Q: How does a nanobody grip a surface where charged groups, which prefer water, sit beside greasy side chains, which prefer burial? The site in question spans helices and loops of a response regulator from a Betaproteobacteria bacterium.

The target: MRVLVIEDNVDLRDYLRLALESQEYEVFTARNGQEALGYLNGHPVDVVLTDLFMPEMDGIETISTVRKQFPSVRVVAMSGRPGVDYLSVARELGVACTLRKPFEIDELLAALKNLQP

The starting nanobody: EVQLVESGGGLVEAGGSLRLSCVASGLTSPLFVMAWFRQVPGQEREFVSHIFWISGTTYYADSVKGRFTISRDNAKNAMYLQMNELKPDDTAVYYCAATRMVADDYNPPSAFRFWGQGTQVTVSS

Here is the predicted structure of the unmutated complex.
């Protein structure tokens, strides 16, 4: 299963990539939604794992664009923001799974396993 | 089972140095963050330093930056804290901590699942 990780924090992005590669996923990374959309235009991806808050493009806008332009791509959304429930907005956009930070890495691994055919 | 064992605490005069060690067992992959916290009786645990194990990237509390250095030895599954230019205000129980949680911030103790028993550092004036 091919996973595109969208995360602007280099340490968290590397952590997620290595965690997923240890489970034999084929992992690609992007720093923001614009970079991710560029990758999707040229490469097949099964799942997008995205943080909802990124500096250059809002994570909600990224999800909406992925859902419209790449409807076969499943989205897993992550958020740590208190207050406004951005994960509820992501669910209305049809993401396959939401994860509220902080979460155990095993929760992500279980969510991805449930998305495999 | 994850176990963390600290050592290297003791009594030292102000301006002196100590090196703390934390040996981890039961961490079956390198996918974790390790940290040092400290606690004065009656106060909450305070962030000192953390390290992303795979990348080696390090972070420090402002109060210790430039005086303390966190490091790791992958072969021994060990983390170290070199403490230089020690001050009486550095007196505390120092805890080793580890986590596999995905978080936005690893300064709060709540980001960490595994904790050692602590080692006392006492800095005399």
């Amino acid at each position: 299963m091919r996973v595109l990780v969208i995360e602007d924090n280099v340490d968290l992005r590397d952590y997620l990539r290595l965690a997923l590669e240890s489970q034999e996923y084929e992992v690609f990374t992007a720093r923001n939604g614009q970079e991710a959309l560029g990758y999707l235009n040229g490469h097949p991806v099964d799942v997008v794992l995205t943080d909802l808050f990124m500096p250059e493009m809002d994570g909600i806008e990224t999800i909406s664009t992925v859902r419209k332009q790449f409807p076969s791509v499943r989205v897993v959304a992550m958020s740590g923001r208190p207050g406004v429930d951005y994960l509820s907005v992501a669910r209305e956009l049809g993401v396959a799974c939401t994860l509220r930070k902080p979460f155990e890495i095993d929760e992500l691994l279980a969510a991805l396993k449930n998305l495999q055919p | 089972e994850v176990q963390l064992v600290e050592s290297g605490g003791g009594l030292v005069e102000a301006g002196g140095s100590l090196r703390l060690s934390c040996v981890a067992s039961g961490l079956t992959s390198p996918l974790f963050v390790m940290a040092w916290f400290r606690q004065v009786p009656g106060q909450e645990r305070e962030f000192v330093s953390h390290i992303f194990w795979i990348s080696g990237t390090t972070y420090y509390a402002d109060s210790v930056k430039g005086r303390f250095t966190i490091s790791r030895d992958n072969a021994k599954n060990a983390m170290y804290l070199q403490m230089n230019e020690l001050k009486p205000d550095d007196t505390a129980v120092y805890y080793c901590a580890a986590t596999r949680m995905v978080a936005d911030d690893y300064n709060p103790p709540s980001a960490f699942r595994f904790w050692g028993q602590g080692t006392q550092v006492t800095v005399s004036s």

A: Single edits can probe that, each judged against the best design so far, the reference. All structures and binding outcomes here come from computation, not experiment. Numbering runs sequentially along each chain and follows no antibody scheme.

Q: The binder's M101, in CDR3, lies against target P102, F103 and E104. Would M101R likely weaken the hold?

A: Unlikely; the predicted hold stays about the same. Arginine keeps those contacts and adds a salt bridge to E104, whose benefit may be offset by the cost of stripping water from the charges.

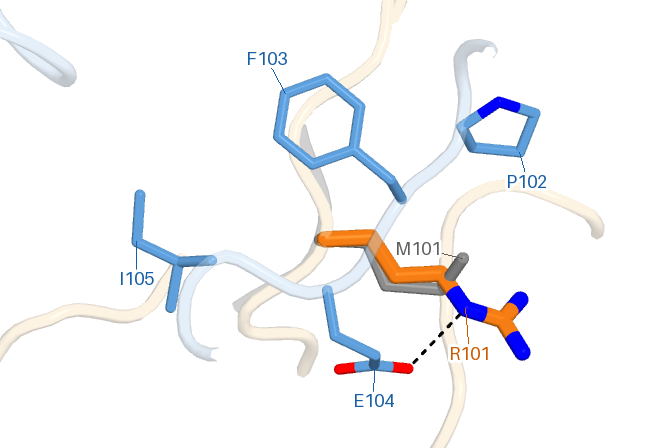
M101R beside target P102, F103 and E104, with the old side chain gray, the new one orange and target residues blue. Throughout, dashed lines are the polar contacts of just the one model drawn; the text goes by what most predictions agree on, which may be fewer bonds.

Q: In CDR1, L31 touches target A19 and makes a backbone hydrogen bond to target Y15. Is L31F an improvement or a regression?

A: Neither; it is predicted to perform on par. Phenylalanine retains both contacts and also reaches target L18 and S22, but the extra coverage apparently adds little.

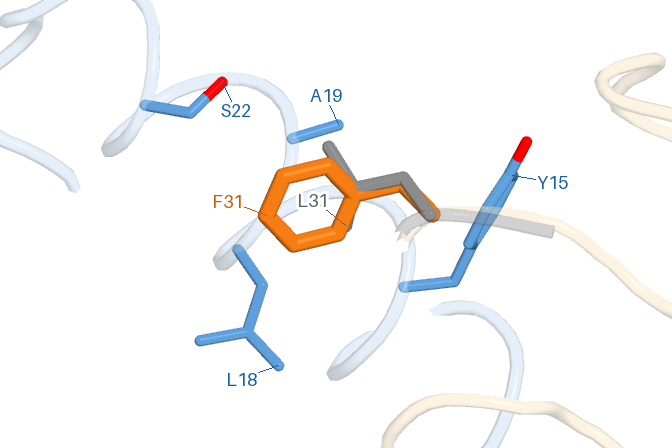
L31F with target Y15, L18, A19 and S22.

Q: R100 in CDR3 shares a backbone hydrogen bond with target I105. Does R100K make a better or a worse binder?

A: Neither; computed binding stays comparable. The backbone bond persists, lysine forms a salt bridge with target D106, and binder I54 meets target Y15. These additions bring no evident gain.

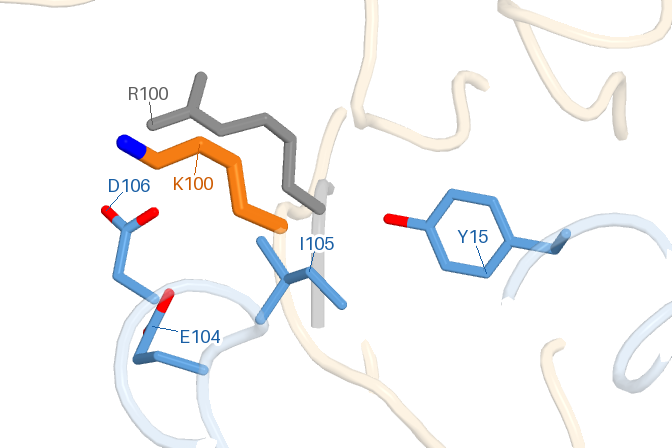
R100K near target Y15, I105 and D106.

Q: T99, also in CDR3, has no lasting contact with the target. Would T99G loosen the grip?

A: Probably not; the modelled grip is much the same. Glycine makes no lasting contact either, so the threonine side chain seems dispensable for binding.

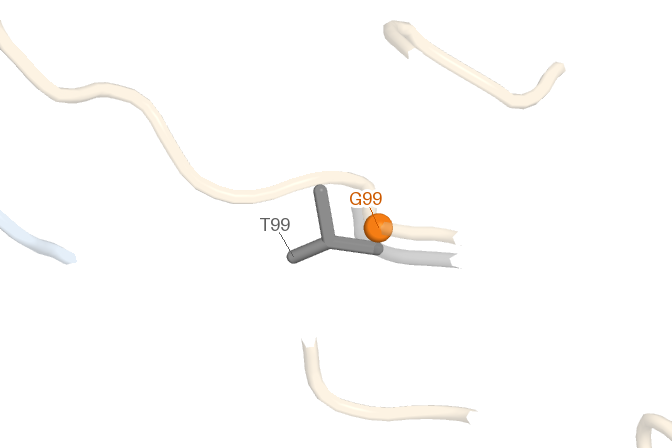
T99G, with no target residue close enough to draw.

Q: Back at binder L31, with its contacts to target Y15 and A19, is L31Y a step forward or back?

A: Neither, by prediction. Tyrosine keeps the backbone bond and rests on target A19 and S22. Neither aromatic ring outdoes leucine here, and the starting design is still the reference.

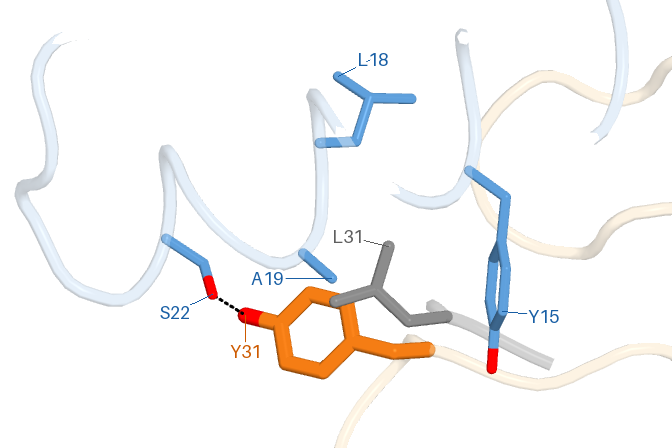
L31Y with target Y15, L18, A19 and S22.

Q: F32 in CDR1 only grazes target Y15. Is the binder better or worse with F32P?

A: Better, in the prediction, and this variant becomes the reference. Proline settles against Y15, and binder S55 gains a hydrogen bond to target D11. Meanwhile, binder L31 loses its contacts with target Y15 and A19, and binder R100 loses its backbone bond to target I105. Proline restricts the backbone, so it may favor a loop shape that seats the whole nanobody differently.

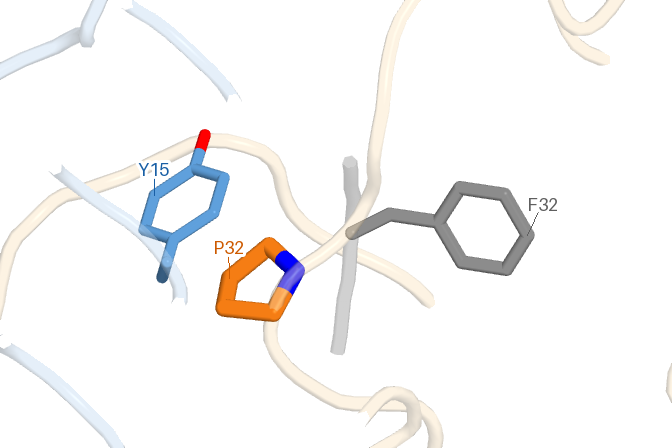
F32P beside target Y15.

Q: Y59 in CDR2 hydrogen-bonds to target D11 in the starting design but only brushes it in the reference. Would Y59F compromise the hold?

A: Unlikely; the expected hold is about the same. Without the hydroxyl, the ring has no stable target contact, which suggests that the remaining touch is worth little.

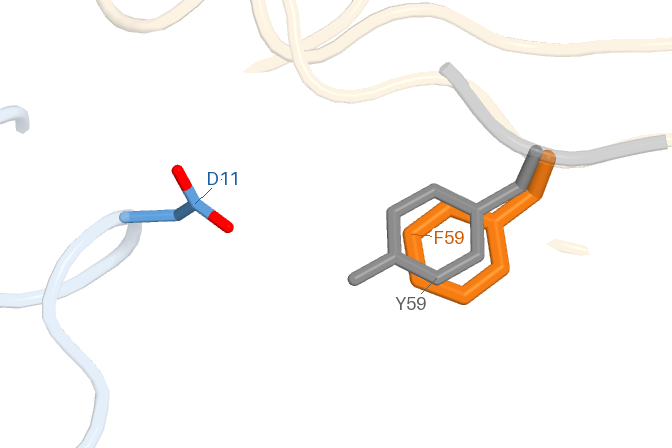
Y59F near target D11.

Q: S55 in CDR2 now hydrogen-bonds to target D11. Is S55T an improvement or a regression over the reference?

A: A predicted improvement, so the reference now carries F32P and S55T. Threonine keeps the hydrogen bond and also fits against target D11 and D14. Binder R100 trades a backbone bond to target Y15 for its earlier one to target I105. The added methyl group probably supplies packing while leaving the hydroxyl available to the carboxylate.

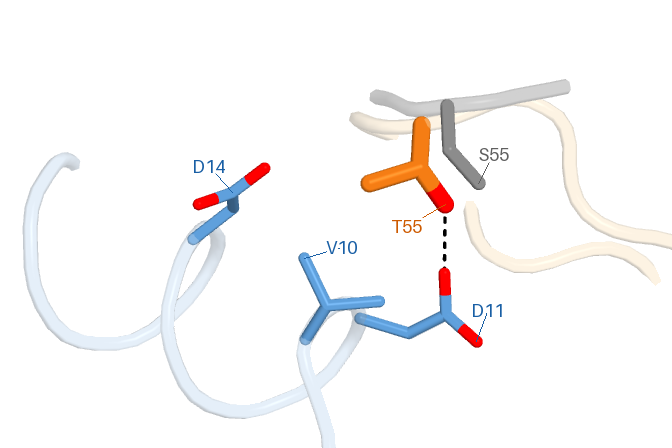
S55T with target V10, D11 and D14.

Q: Besides that backbone bond, binder R100 now leans on target I105 and forms a salt bridge with target D106. Does R100F make it a better or a worse binder?

A: Neither; predicted binding is comparable. Phenylalanine keeps only the backbone bond, while binder P30 gains a backbone bond to target Y15. Together with the lysine variant, this suggests that the side chain matters little here.

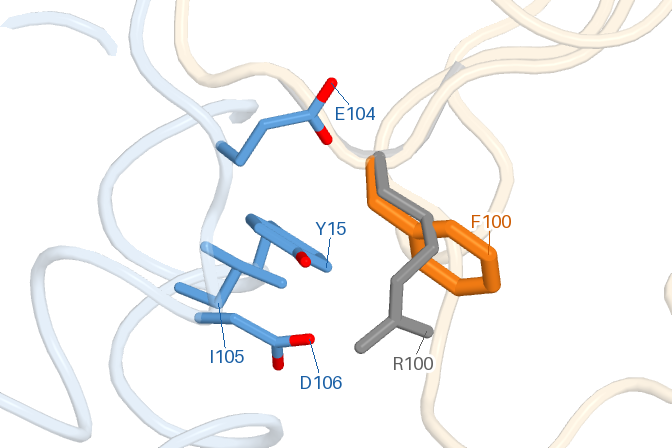
R100F near target Y15, I105 and D106.

Q: T57 in CDR2 sits against target D11 and hydrogen-bonds to it. Would T57L likely weaken the hold?

A: Yes, the predicted hold is far weaker. Leucine still touches D11 but cannot hydrogen-bond through its side chain. Binder R100 also loses its backbone bond to target I105 and its bridge to target D106, gaining a backbone bond to target Y15. Covering a carboxylate with hydrocarbon while removing one of its partners is probably costly.

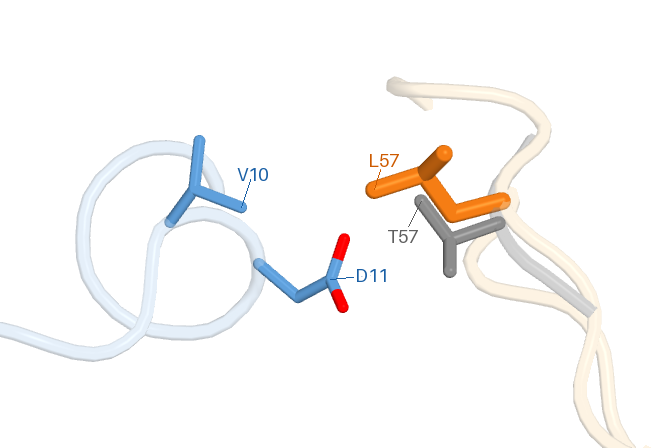
T57L beside target V10 and D11.

Q: The binder's Y106, in CDR3, makes only glancing contact with target L12. Is Y106R an advance or a regression?

A: A large predicted regression. No reliable bound arrangement emerges, so there are no new contacts to describe. The tyrosine's slight contact does not explain such a loss; perhaps its ring supports the shape of CDR3.

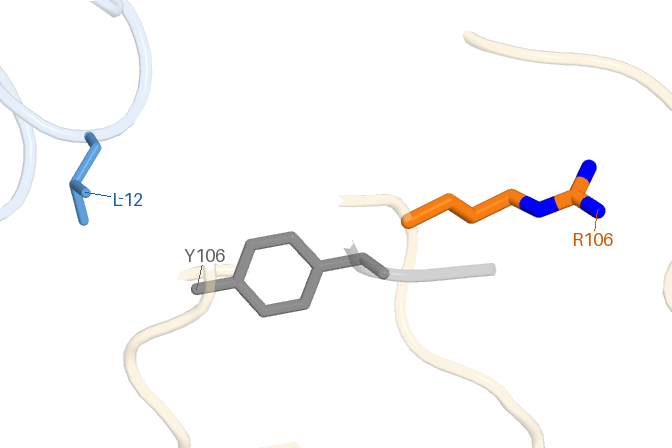
Y106R near target L12.

Q: V102 in CDR3 nestles against target L12 and F103, and its backbone hydrogen-bonds to that of F103. Does V102D give a better or a worse binder?

A: A far worse one, by prediction, and its placement on the target is too uncertain to interpret. Aspartate would put a charge against nonpolar side chains, where it probably finds nothing to replace its water.

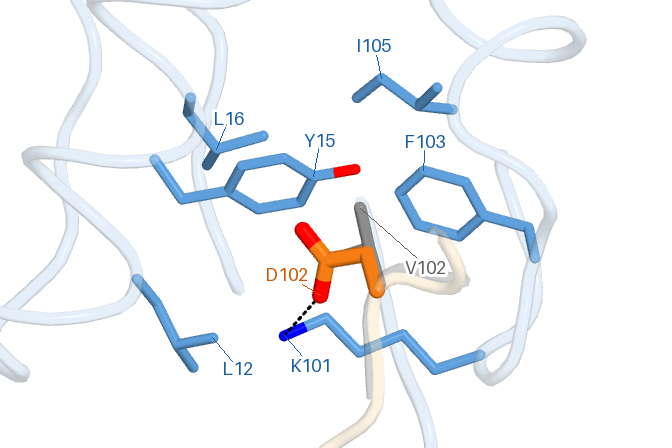
V102D among target L12, Y15, L16, F103 and I105.

Q: Returning to binder T57, which touches and hydrogen-bonds to target D11, would T57R compromise the grip?

A: Yes, the modelled grip weakens, even though arginine lies against D11 and forms a salt bridge with it. The loss is smaller than with leucine. A polar partner seems to help, but a compact hydroxyl probably fits better than a long, flexible cation.

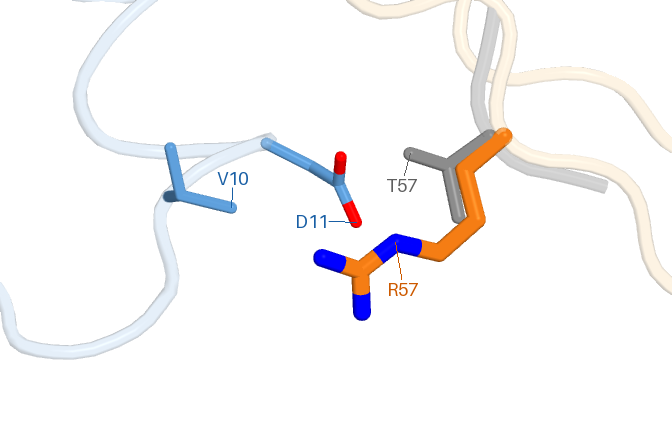
T57R beside target V10 and D11.

Q: A103 in CDR3 rests on target P102. Is A103G an improvement or a regression?

A: A regression in computed binding. Glycine only skims target L12, K101 and P102, although binder I54 picks up target D14. Removing the methyl group likely sacrifices a snug contact and makes the loop more flexible.

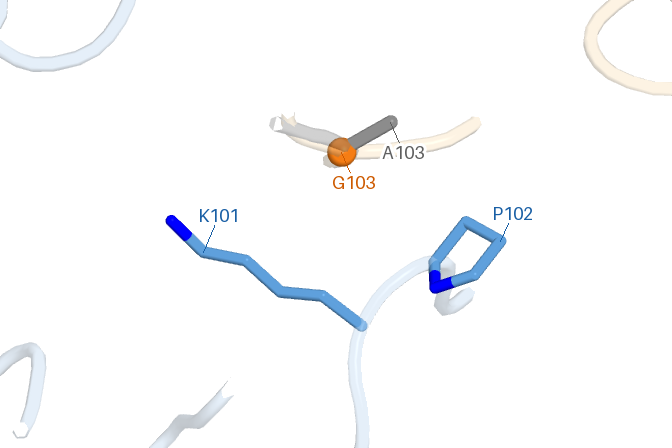
A103G with target K101 and P102.

Q: What about Y106N, where the binder's tyrosine just grazes target L12? Is that a better or a worse binder?

A: It is predicted to be much worse. Asparagine makes no persistent target contact, while binder I54 gains one with target D14. Again the contacts leave the loss unexplained, but with both arginine and asparagine faring badly, a structural role for the ring is plausible.

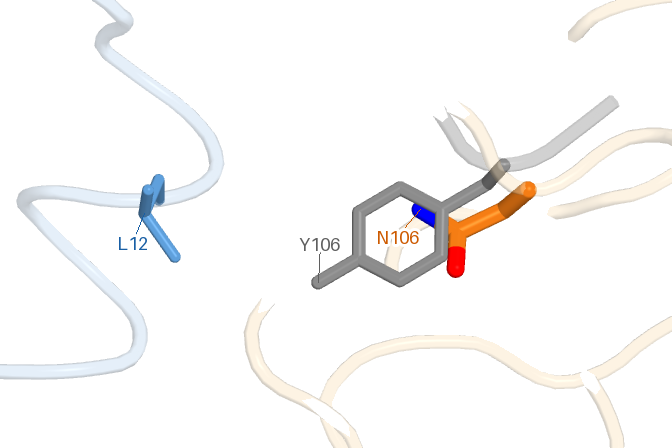
Y106N near target L12.

Q: R113 in CDR3 forms a salt bridge with target E104. Would R113I loosen the hold?

A: Unlikely; the computed hold hardly changes. Isoleucine lies against E104 without the bridge. Binder R100 also loses its bridge to target D106, and binder D104 its packing against target K101. Those charge pairs may be worth little, or the new packing may compensate.

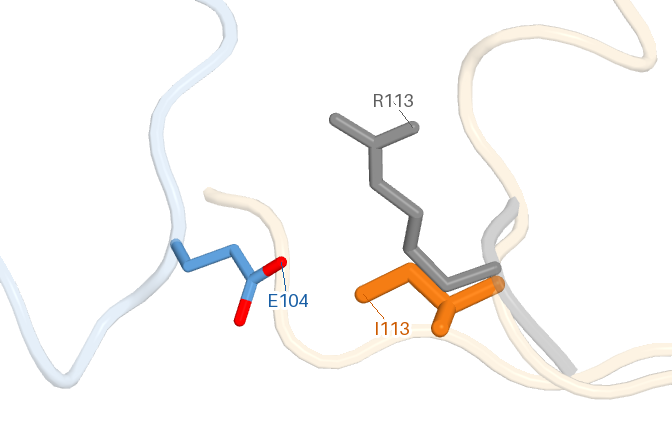
R113I beside target E104.

Q: Binder M101 still spans target P102, F103 and E104. Is M101V a gain or a loss against the reference?

A: Neither; it is predicted to bind on par. Valine reaches only P102. Since arginine is tolerated too, side-chain length and charge seem to matter little here.

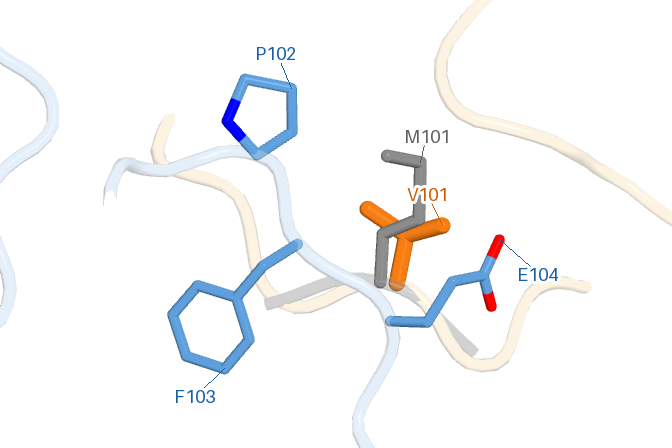
M101V with target P102, F103 and E104.

Q: Which design comes out best overall?

A: The one carrying F32P and S55T, which is predicted to bind far better than the starting nanobody.

Its sequence: EVQLVESGGGLVEAGGSLRLSCVASGLTSPLPVMAWFRQVPGQEREFVSHIFWITGTTYYADSVKGRFTISRDNAKNAMYLQMNELKPDDTAVYYCAATRMVADDYNPPSAFRFWGQGTQVTVSS

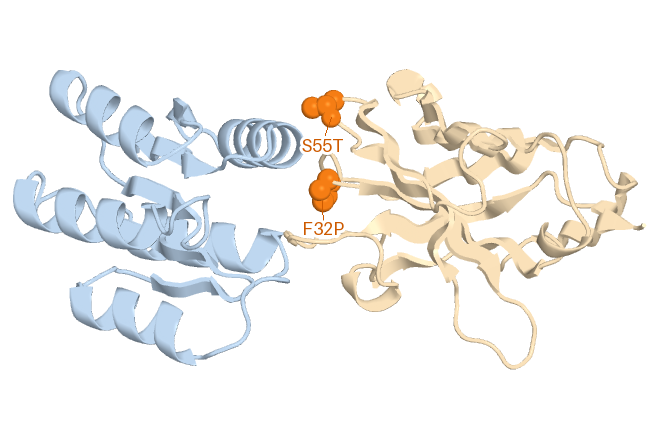
The whole final complex, with the target pale blue, the binder pale orange and the side chains from F32P and S55T as orange spheres.

Q: What does this target want from a binder, then?

A: Around target D11, the predictions favor small hydroxyl-bearing side chains that both pack and hydrogen-bond, namely threonines at binder positions 55 and 57. They favor proline at binder position 32, against target Y15. In CDR3 they favor compact nonpolar residues: V102 against target L12 and F103, with its backbone bonded to F103, and A103 on target P102. They also favor keeping binder Y106, despite its scant contact. Binder F52, I54 and D104 touch the target too, but no variant tests them.

The predictions disfavor leucine or arginine at binder position 57, an acid at 102, glycine at 103, and trading the ring at 106 for arginine or asparagine. Binder positions 31, 59, 99, 100, 101 and 113 tolerate the edits tried. No variant that adds a salt bridge improves predicted binding, so close fit and well-placed hydrogen bonds appear to count for more here than extra charge pairs.